# Fitting a minibinder to a Lactobacillus DUF4143 protein

The surface this binder covers, on a DUF4143 domain-containing protein from Lactobacillus, is a largely hydrophobic patch of helices bordered by loops rich in charged and polar residues. The binder has 80 residues and meets it with helix 1, helix 2 and the loop between them. Every structure and outcome here comes from computational prediction, with no measurement of binding.

Target sequence: MNGILESLLMYEAKPYDIHGREIVRSNSKYYVVDPGLRQLLLPDYQEDYGHIIENIVYLELKRRYLNVYVGQTSKLEVDFVALNNRNETRYFQVALTTLDENVLARELRPLKEIRDSYPKYLLTMDTFNKDANYDGIQKKNILDWLLEKD

Starting binder: MSSEEEEIKKEIKEYLAKLSDFFDEREEYSPDFYQALLILFRIFRKEAFEEIKNILDKEMIEEFEKEADDFEEKILEKIS

Structure prediction before any mutation:
């Protein structure tokens, strides 16, 4: 694959140590710059809504925040860590659905490991319990989140 | 009808209002944003809305599908 072409088509989300507040030397994640291009280049993933949704959330976070990383605690990954221009932090977990209690617990666990009081969000496509709050972790429907006025 | 069914109907009406008003006095977004919105909205229609259609009456389903079709058409106009 042409490395120059790949850098024009992909964003790099660097891994971020949440406790240390620093970028680390583990593997990055990559997200397609253009969501339409993603569907053309990766047609085998059309039924994998989880990856499609994760990529779209990444693109929206890049629009809203100065920096967006993949978060790490000592044991778990956090889907996204976003920093604004004042280095104020927001944390995000993304799932298609969390109506199954076991899935919900699994998605909440990385956010519960974070000890600071910065806002923490669970983004899903759920239409039920869409505004739930789990000990300070705020659930939001992704479509509602995209449609929020700035 | 049950309290669950009433909450679902309330949420659908809230979504219909959001769809109807989305383009009113909004800042223009990039074509990439509108393409992402379209992809997510189609996932919502195919996965999330389908799970609750059995609870909705025929008139609510028809109203949602009409408003959803109009919403997608408006998004497509912004992409091109």
């Amino acid at each position: 694959m042409n490395g120059i072409l790949e850098s024009l088509l992909m964003y790099e989300a660097k891994p971020y140590d949440i406790h240390g507040r620093e970028i680390v030397r583990s593997n990055s994640k990559y997200y397609v710059v253009d969501p339409g291009l993603r569907q053309l280049l990766l047609p085998d993933y059309q039924e994998d809504y989880g990856h499609i949704i994760e990529n779209i959330v990444y693109l929206e976070l890049k629009r809203r925040y100065l920096n967006v990383y993949v978060g790490q605690t000592s044991k778990l990954e956090v889907d996204f860590v976003a920093l604004n221009n004042r280095n104020e932090t927001r944390y995000f977990q993304v799932a298609l659905t969390t109506l199954d209690e076991n899935v919900l617990a699994r998605e909440l666990r990385p956010l519960k490991e974070i000890r600071d009081s910065y806002p923490k969000y669970l983004l899903t496509m759920d239409t039920f319990n869409k505004d739930a709050n789990y000990d300070g972790i705020q659930k939001k429907n992704i479509l509602d989140w995209l449609l929020e006025k700035d | 009808m049950s309290s669950e069914e009433e909450e679902i109907k309330k949420e659908i009406k809230e979504y219909l209002a959001k769809l109807s008003d989305f383009f009113d006095e909004r800042e223009e977004y990039s074509p990439d944003f509108y393409q992402a919105l379209l992809i997510l909205f189609r996932i919502f229609r195919k996965e999330a809305f389908e799970e609750i259609k059995n609870i909705l009456d025929k008139e609510m389903i028809e109203e949602f599908e009409k408003e959803a079709d109009d919403f997608e058409e408006k998004i497509l106009e912004k992409i091109s």

Each candidate is made from the best design so far and compared with it. Substitutions always refer to the binder.

## p.Glu28Asp/p.Phe44Tyr

Problem: What follows from shortening a loop acid and adding a hydroxyl to a helix 2 ring?

Solution: The candidate ranks better, and both substitutions are kept. Binder Tyr44 rests against target Thr127 and Leu143, as phenylalanine does, while position 28 makes no lasting contact in either form. Among shifts elsewhere, binder Glu25 gains a salt bridge to target Lys149. Contacts at the substituted sites do not explain the gain.

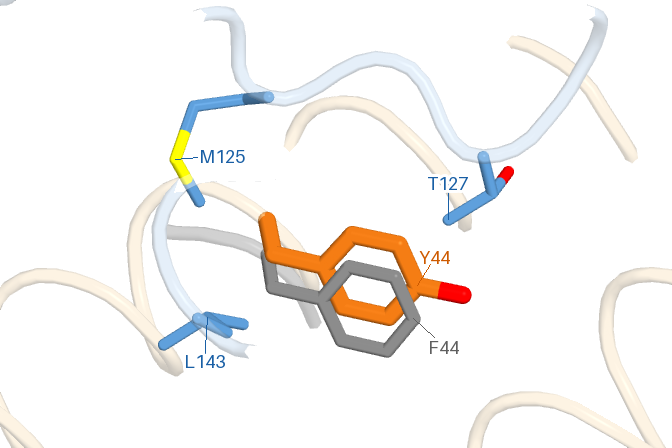
p.Phe44Tyr, with the old side chain gray, the new one orange, and target Met125, Thr127 and Leu143 blue. Here and below, any dashes link polar atoms that lie close in one sampled model; some don't hold up in repeat predictions, and the text doesn't count them.

## p.Asp32Ile

Problem: How does a hydrophobic side chain fare in place of an acid early in helix 2?

Solution: Predicted affinity increases, and the substitution is carried forward. Binder Asp32 sits near another negative charge, target Asp34, whereas isoleucine nestles against target Asp34 and Pro35. This lone change probably helps by removing repulsion and adding packing.

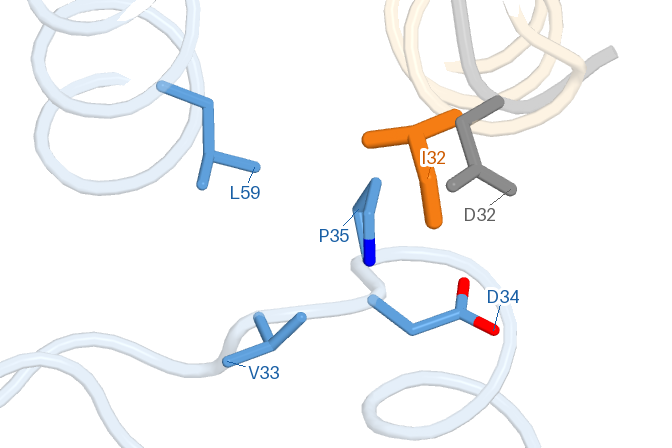
p.Asp32Ile beside target Val33, Asp34, Pro35 and Leu59.

## p.Arg26Trp/p.Ala36Val

Problem: What happens with tryptophan in the loop and a branched side chain replacing a helix 2 alanine?

Solution: The candidate ranks far worse and is dropped. Beforehand, binder Arg26 hydrogen-bonds to the backbone of target Leu147 and Glu148, despite the nearby positive charge of target Arg63, and binder Ala36 touches target Ile56. The new binder cannot be placed reliably, so lost hydrogen bonds and crowding by valine remain conjectures.

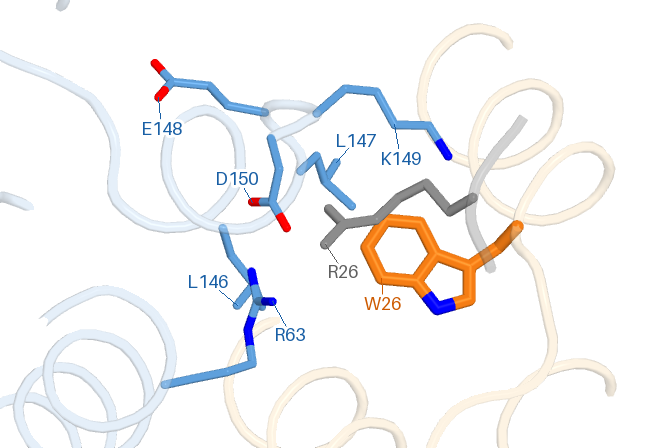
p.Arg26Trp with target Arg63, Leu147, Glu148 and Lys149.

## p.Phe41Tyr/p.Ile43Val

Problem: Helix 2 gains a hydroxyl at one site and loses a carbon at another. What is the effect?

Solution: The pair is predicted to impair binding severely and is discarded. Binder Phe41 only grazes target Leu143, while binder Ile43 lies against target Tyr49, Ile53 and Met125. Valine may underfill that hydrophobic site, but the candidate yields no trustworthy arrangement in which to check.

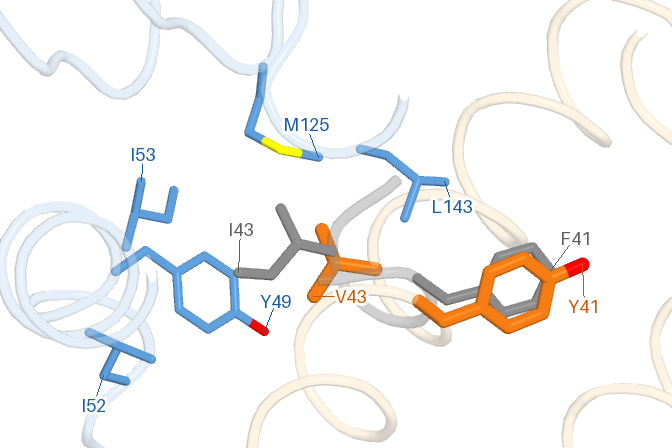
p.Phe41Tyr/p.Ile43Val with target Tyr49, Ile53, Met125 and Leu143.

## p.Arg26Leu/p.Ile39Met

Problem: How do leucine in the loop and a flexible methionine in helix 2 perform together?

Solution: They rank far worse, and neither is kept. Leucine cannot make the side-chain hydrogen bonds of binder Arg26, and methionine may fit target Pro35 and Ile56 less snugly than binder Ile39 does. Both ideas are inferences, since the candidate's position on the target is uncertain.

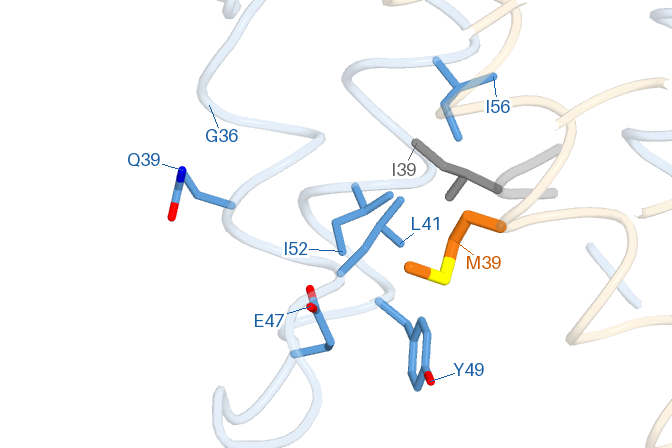
p.Ile39Met with target Gln39, Tyr49, Ile52 and Ile56.

## p.Ile39Trp/p.Ile43Phe

Problem: What if two isoleucines a turn apart in helix 2 both become aromatic?

Solution: The modelled interaction gets weaker, so the isoleucines stay. Binder Trp39 keeps target Ile56 but trades Pro35 for Tyr49 and Ile52. Binder Phe43 keeps target Tyr49 and Met125 but loses Ile53. New packing appears elsewhere, while binder Tyr15 and Glu25 lose polar links, suggesting that the rings shift how the binder sits.

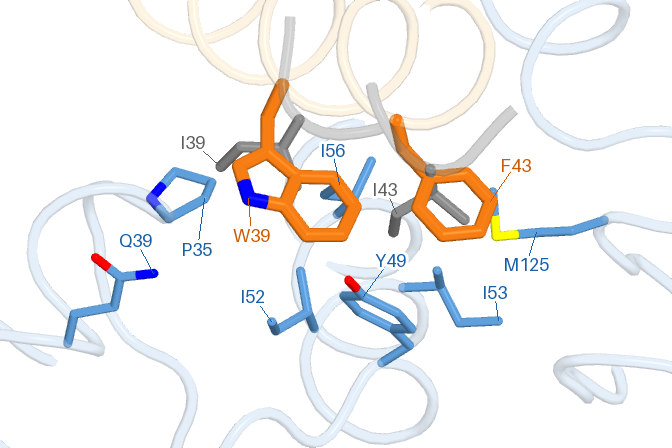
p.Ile39Trp/p.Ile43Phe among target Pro35, Tyr49, Ile52, Ile53, Ile56 and Met125.

## p.Ile39Trp/p.Ile43Leu

Problem: How does the same tryptophan do when paired with leucine?

Solution: Predicted affinity decreases sharply, and the pair is rejected. No dependable complex emerges to show what becomes of the isoleucines' contacts with target Pro35, Tyr49, Ile53, Ile56 and Met125. Leucine matches isoleucine in size but branches differently, though its effect cannot be separated from the tryptophan's.

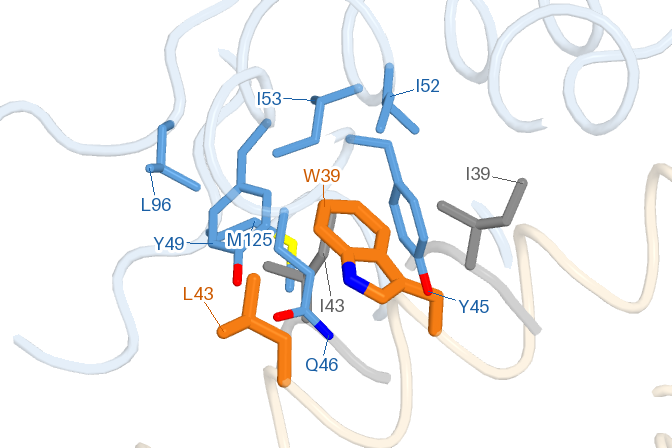
p.Ile39Trp/p.Ile43Leu with target Tyr49, Ile52, Ile53 and Met125.

## p.Glu7Ser/p.Ile43Val

Problem: What comes of serine early in helix 1 together with valine in helix 2?

Solution: This candidate ranks worse and is set aside. Neither residue at binder position 7 holds a steady contact. Binder Val43 still reaches target Tyr49 and Met125 but no longer Ile53, making reduced packing a plausible cause. Binder Arg26 also loses its hydrogen bond to target Leu147, and binder Ile32 leaves target Pro35.

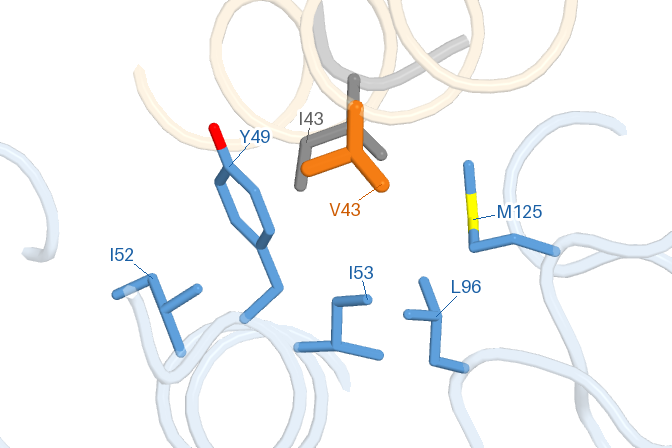
p.Ile43Val near target Tyr49, Ile52, Ile53 and Met125.

## p.Leu40Tyr/p.Lys46Met

Problem: In helix 2, a leucine becomes aromatic and a lysine gives way to an uncharged chain. How does the design respond?

Solution: The modelled interaction gets much weaker, and neither change survives. Binder Leu40 sits among target Ile56, Ile142, Leu143 and Leu146. The candidate docks differently, with its Tyr40 against target Met125, Thr127 and Leu143. Binder position 46 moves from brushing target Tyr49 to touching target Gln46. The leucine's hydrophobic pocket probably cannot house a larger, polar-tipped ring.

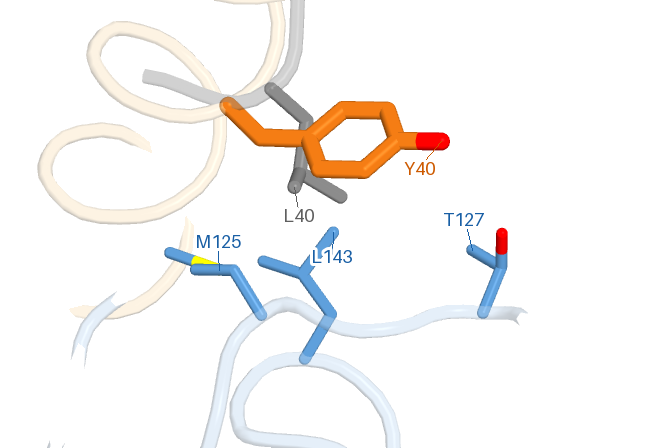
p.Leu40Tyr with target Met125, Thr127 and Leu143, the old binder superimposed on the new pose.

## p.Gln35Pro/p.Ile43Val

Problem: What does proline early in helix 2 do alongside valine at position 43?

Solution: The combination is predicted to impair binding and is not retained. Binder Gln35 touches target Pro35, but its replacement has no stable partner, and proline may also strain the helix. Binder Val43 again misses target Ile53. The binder's loop loosens too, losing hydrogen bonds to target Leu147 and Glu148 and packing against target Arg63.

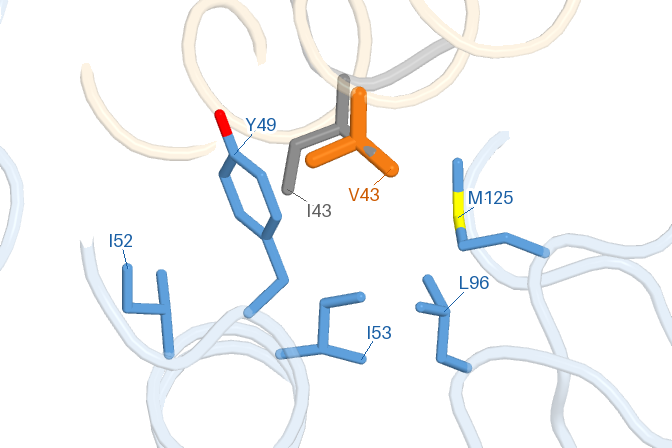
p.Ile43Val alongside target Tyr49, Ile53, Leu96 and Met125.

## p.Glu11Tyr/p.Gln35Tyr

Problem: What is the result of putting a tyrosine into each helix?

Solution: The candidate ranks far worse, leaving the best design so far unchanged. Binder Glu11 skims target Thr127 and Lys130, and tyrosine skims only Thr127. Binder position 35 swaps target Pro35 for target Leu37 and Leu41, and binder Ile32 also loses that proline. Uncovering it may contribute to the drop.

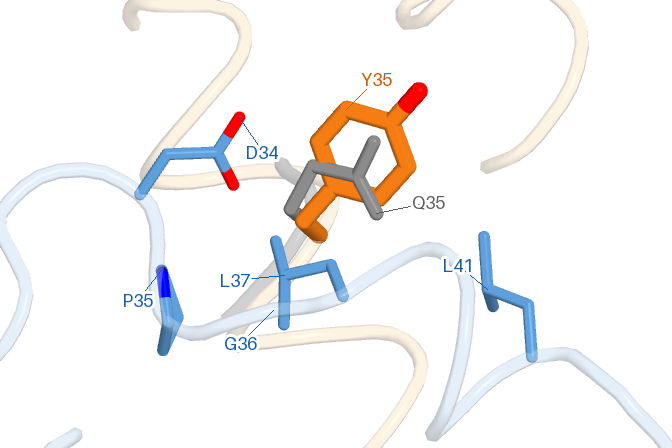
p.Gln35Tyr with target Pro35, Gly36, Leu37 and Leu41.

## p.Tyr15Met/p.Glu51Ala

Problem: Methionine replaces a helix 1 ring, and alanine a helix 2 acid. Which way does the prediction move?

Solution: Predicted affinity increases, and both substitutions are adopted. Binder Met15 preserves the tyrosine's packing against target Leu143 but gives up its hydrogen bond to target Asn141, which therefore seems dispensable. Binder position 51 has no persistent contact before or after. The contacts leave the gain unexplained.

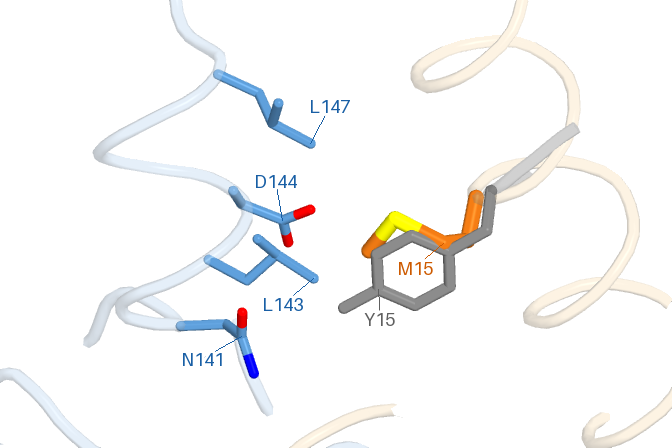
p.Tyr15Met beside target Asn141, Leu143, Asp144 and Leu147.

## p.Phe33Tyr/p.Glu47Leu

Problem: What if helix 2 gains a hydroxyl near its start and trades an acid for leucine farther along?

Solution: The modelled interaction gets stronger, making this the best design so far. Binder Phe33 only brushes target Glu60, Arg63 and Leu146, whereas tyrosine lies against Arg63 and hydrogen-bonds to the Leu146 backbone. Binder position 47 exchanges a glancing contact with target Tyr49 for hydrophobic packing against target Met125. Either change could help. Elsewhere, binder Glu7 gains a hydrogen bond to the backbone of target Asn129.

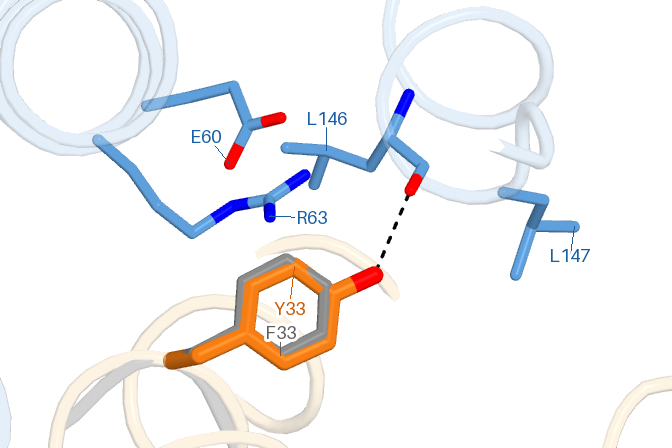
p.Phe33Tyr with target Glu60, Arg63, Leu146 and Leu147.

## p.Tyr33Gln/p.Ala36Ser

Problem: How do glutamine and serine serve on neighbouring turns of helix 2?

Solution: They rank worse and are dropped. Binder Gln33 still meets target Arg63 but lacks the hydrogen bond to target Leu146, which binder Tyr29 picks up while leaving that arginine. Binder Ser36 touches target Ile56 as alanine does, though its hydroxyl may suit this nonpolar neighbour poorly.

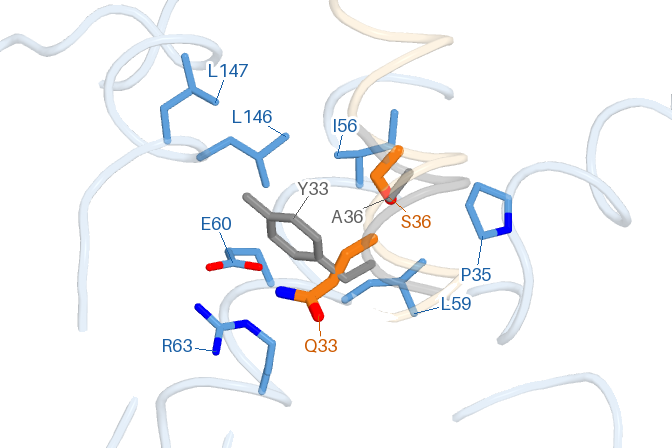
p.Tyr33Gln/p.Ala36Ser near target Ile56, Arg63 and Leu146.

## p.Ile8Leu/p.Ile39Ser

Problem: One isoleucine becomes leucine in helix 1, and another becomes serine in helix 2. What results?

Solution: Predicted affinity decreases, so both isoleucines remain. Binder Ile8 leans on target Phe128, while leucine merely grazes target Thr127. Binder Ile39 covers target Pro35, Gln39 and Ile56, whereas serine scarcely reaches Pro35 and Ile56. Lost hydrophobic packing at either site could account for the decline.

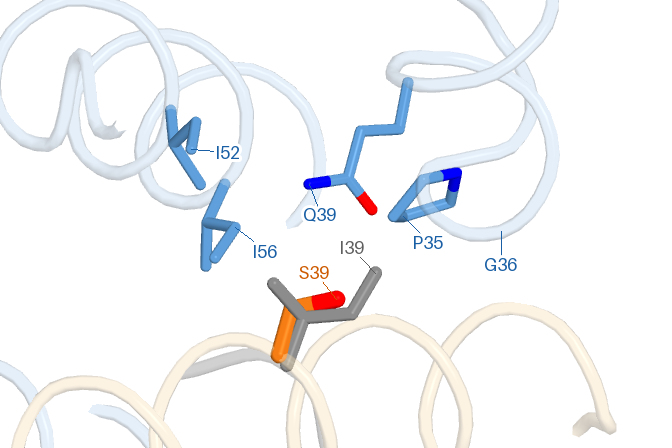
p.Ile39Ser with target Pro35, Gln39, Ile52 and Ile56.

## p.Glu11Asp/p.Phe22Met

Problem: What happens when helix 1 takes a shorter acid and exchanges a ring for methionine?

Solution: The pair is predicted to impair binding greatly and is rejected. In the best design so far, binder Glu11 forms a salt bridge with target Lys130, despite lying near target Asp131. Aspartate, perhaps too short to bridge, only skims target Thr127. Binder Met22 retains the phenylalanine's contact with target Leu147 but may still share the blame. Binder Glu7 also loses its hold on target Phe128 and Asn129.

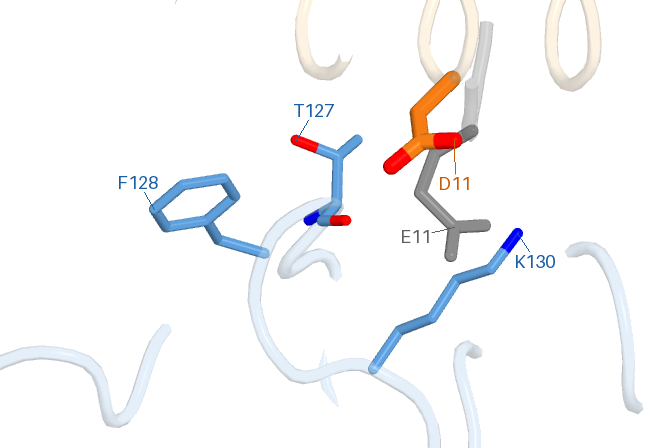
p.Glu11Asp beside target Thr127, Phe128 and Lys130.

## The resulting design

The overall best carries p.Tyr15Met/p.Glu28Asp/p.Asp32Ile/p.Phe33Tyr/p.Phe44Tyr/p.Glu47Leu/p.Glu51Ala. It ranks far better than the start, and its interface is predicted with confidence.

Final binder: MSSEEEEIKKEIKEMLAKLSDFFDEREDYSPIYYQALLILFRIYRKLAFEAIKNILDKEMIEEFEKEADDFEEKILEKIS

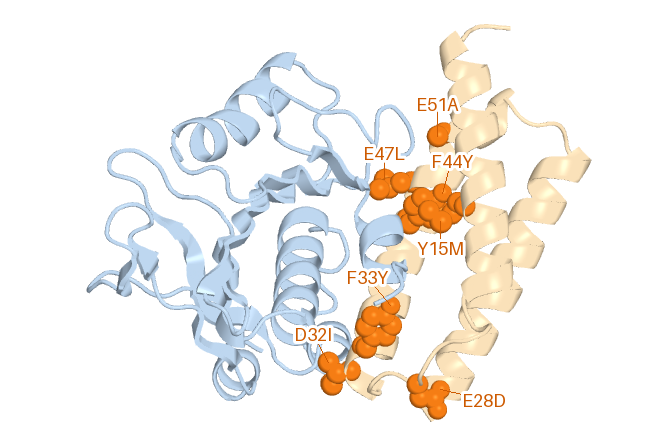
The final complex, with the target pale blue, the binder pale orange and side chains that differ from the start as orange spheres.

## What this target wants from a binder

The predictions favor a closely fitted aliphatic face on helix 2. Binder Ala36, Ile39, Leu40 and Ile43 together cover the patch around target Tyr49, Ile53, Ile56, Met125 and Leu146. The clearest single lesson is at binder position 32, where isoleucine is preferred to an acid beside target Asp34. Binder Ile8, Met15, Phe22, Tyr44 and Leu47 extend the packing over target Phe128, Leu143, Leu147 and Met125.

At the rim, the favored designs use polar side chains with reach: binder Arg26 and Tyr33 hydrogen-bond to the target backbone from Leu146 to Glu148, while binder Glu11 and Lys18 pair with target Lys130 and Asp144, respectively.

The predictions argue against reshaping the aliphatic face or making it polar, replacing binder Arg26 with a hydrophobic residue, putting proline or tyrosine at binder position 35, and shortening binder Glu11. These cautions all come from paired substitutions, so the cost of each change alone remains uncertain.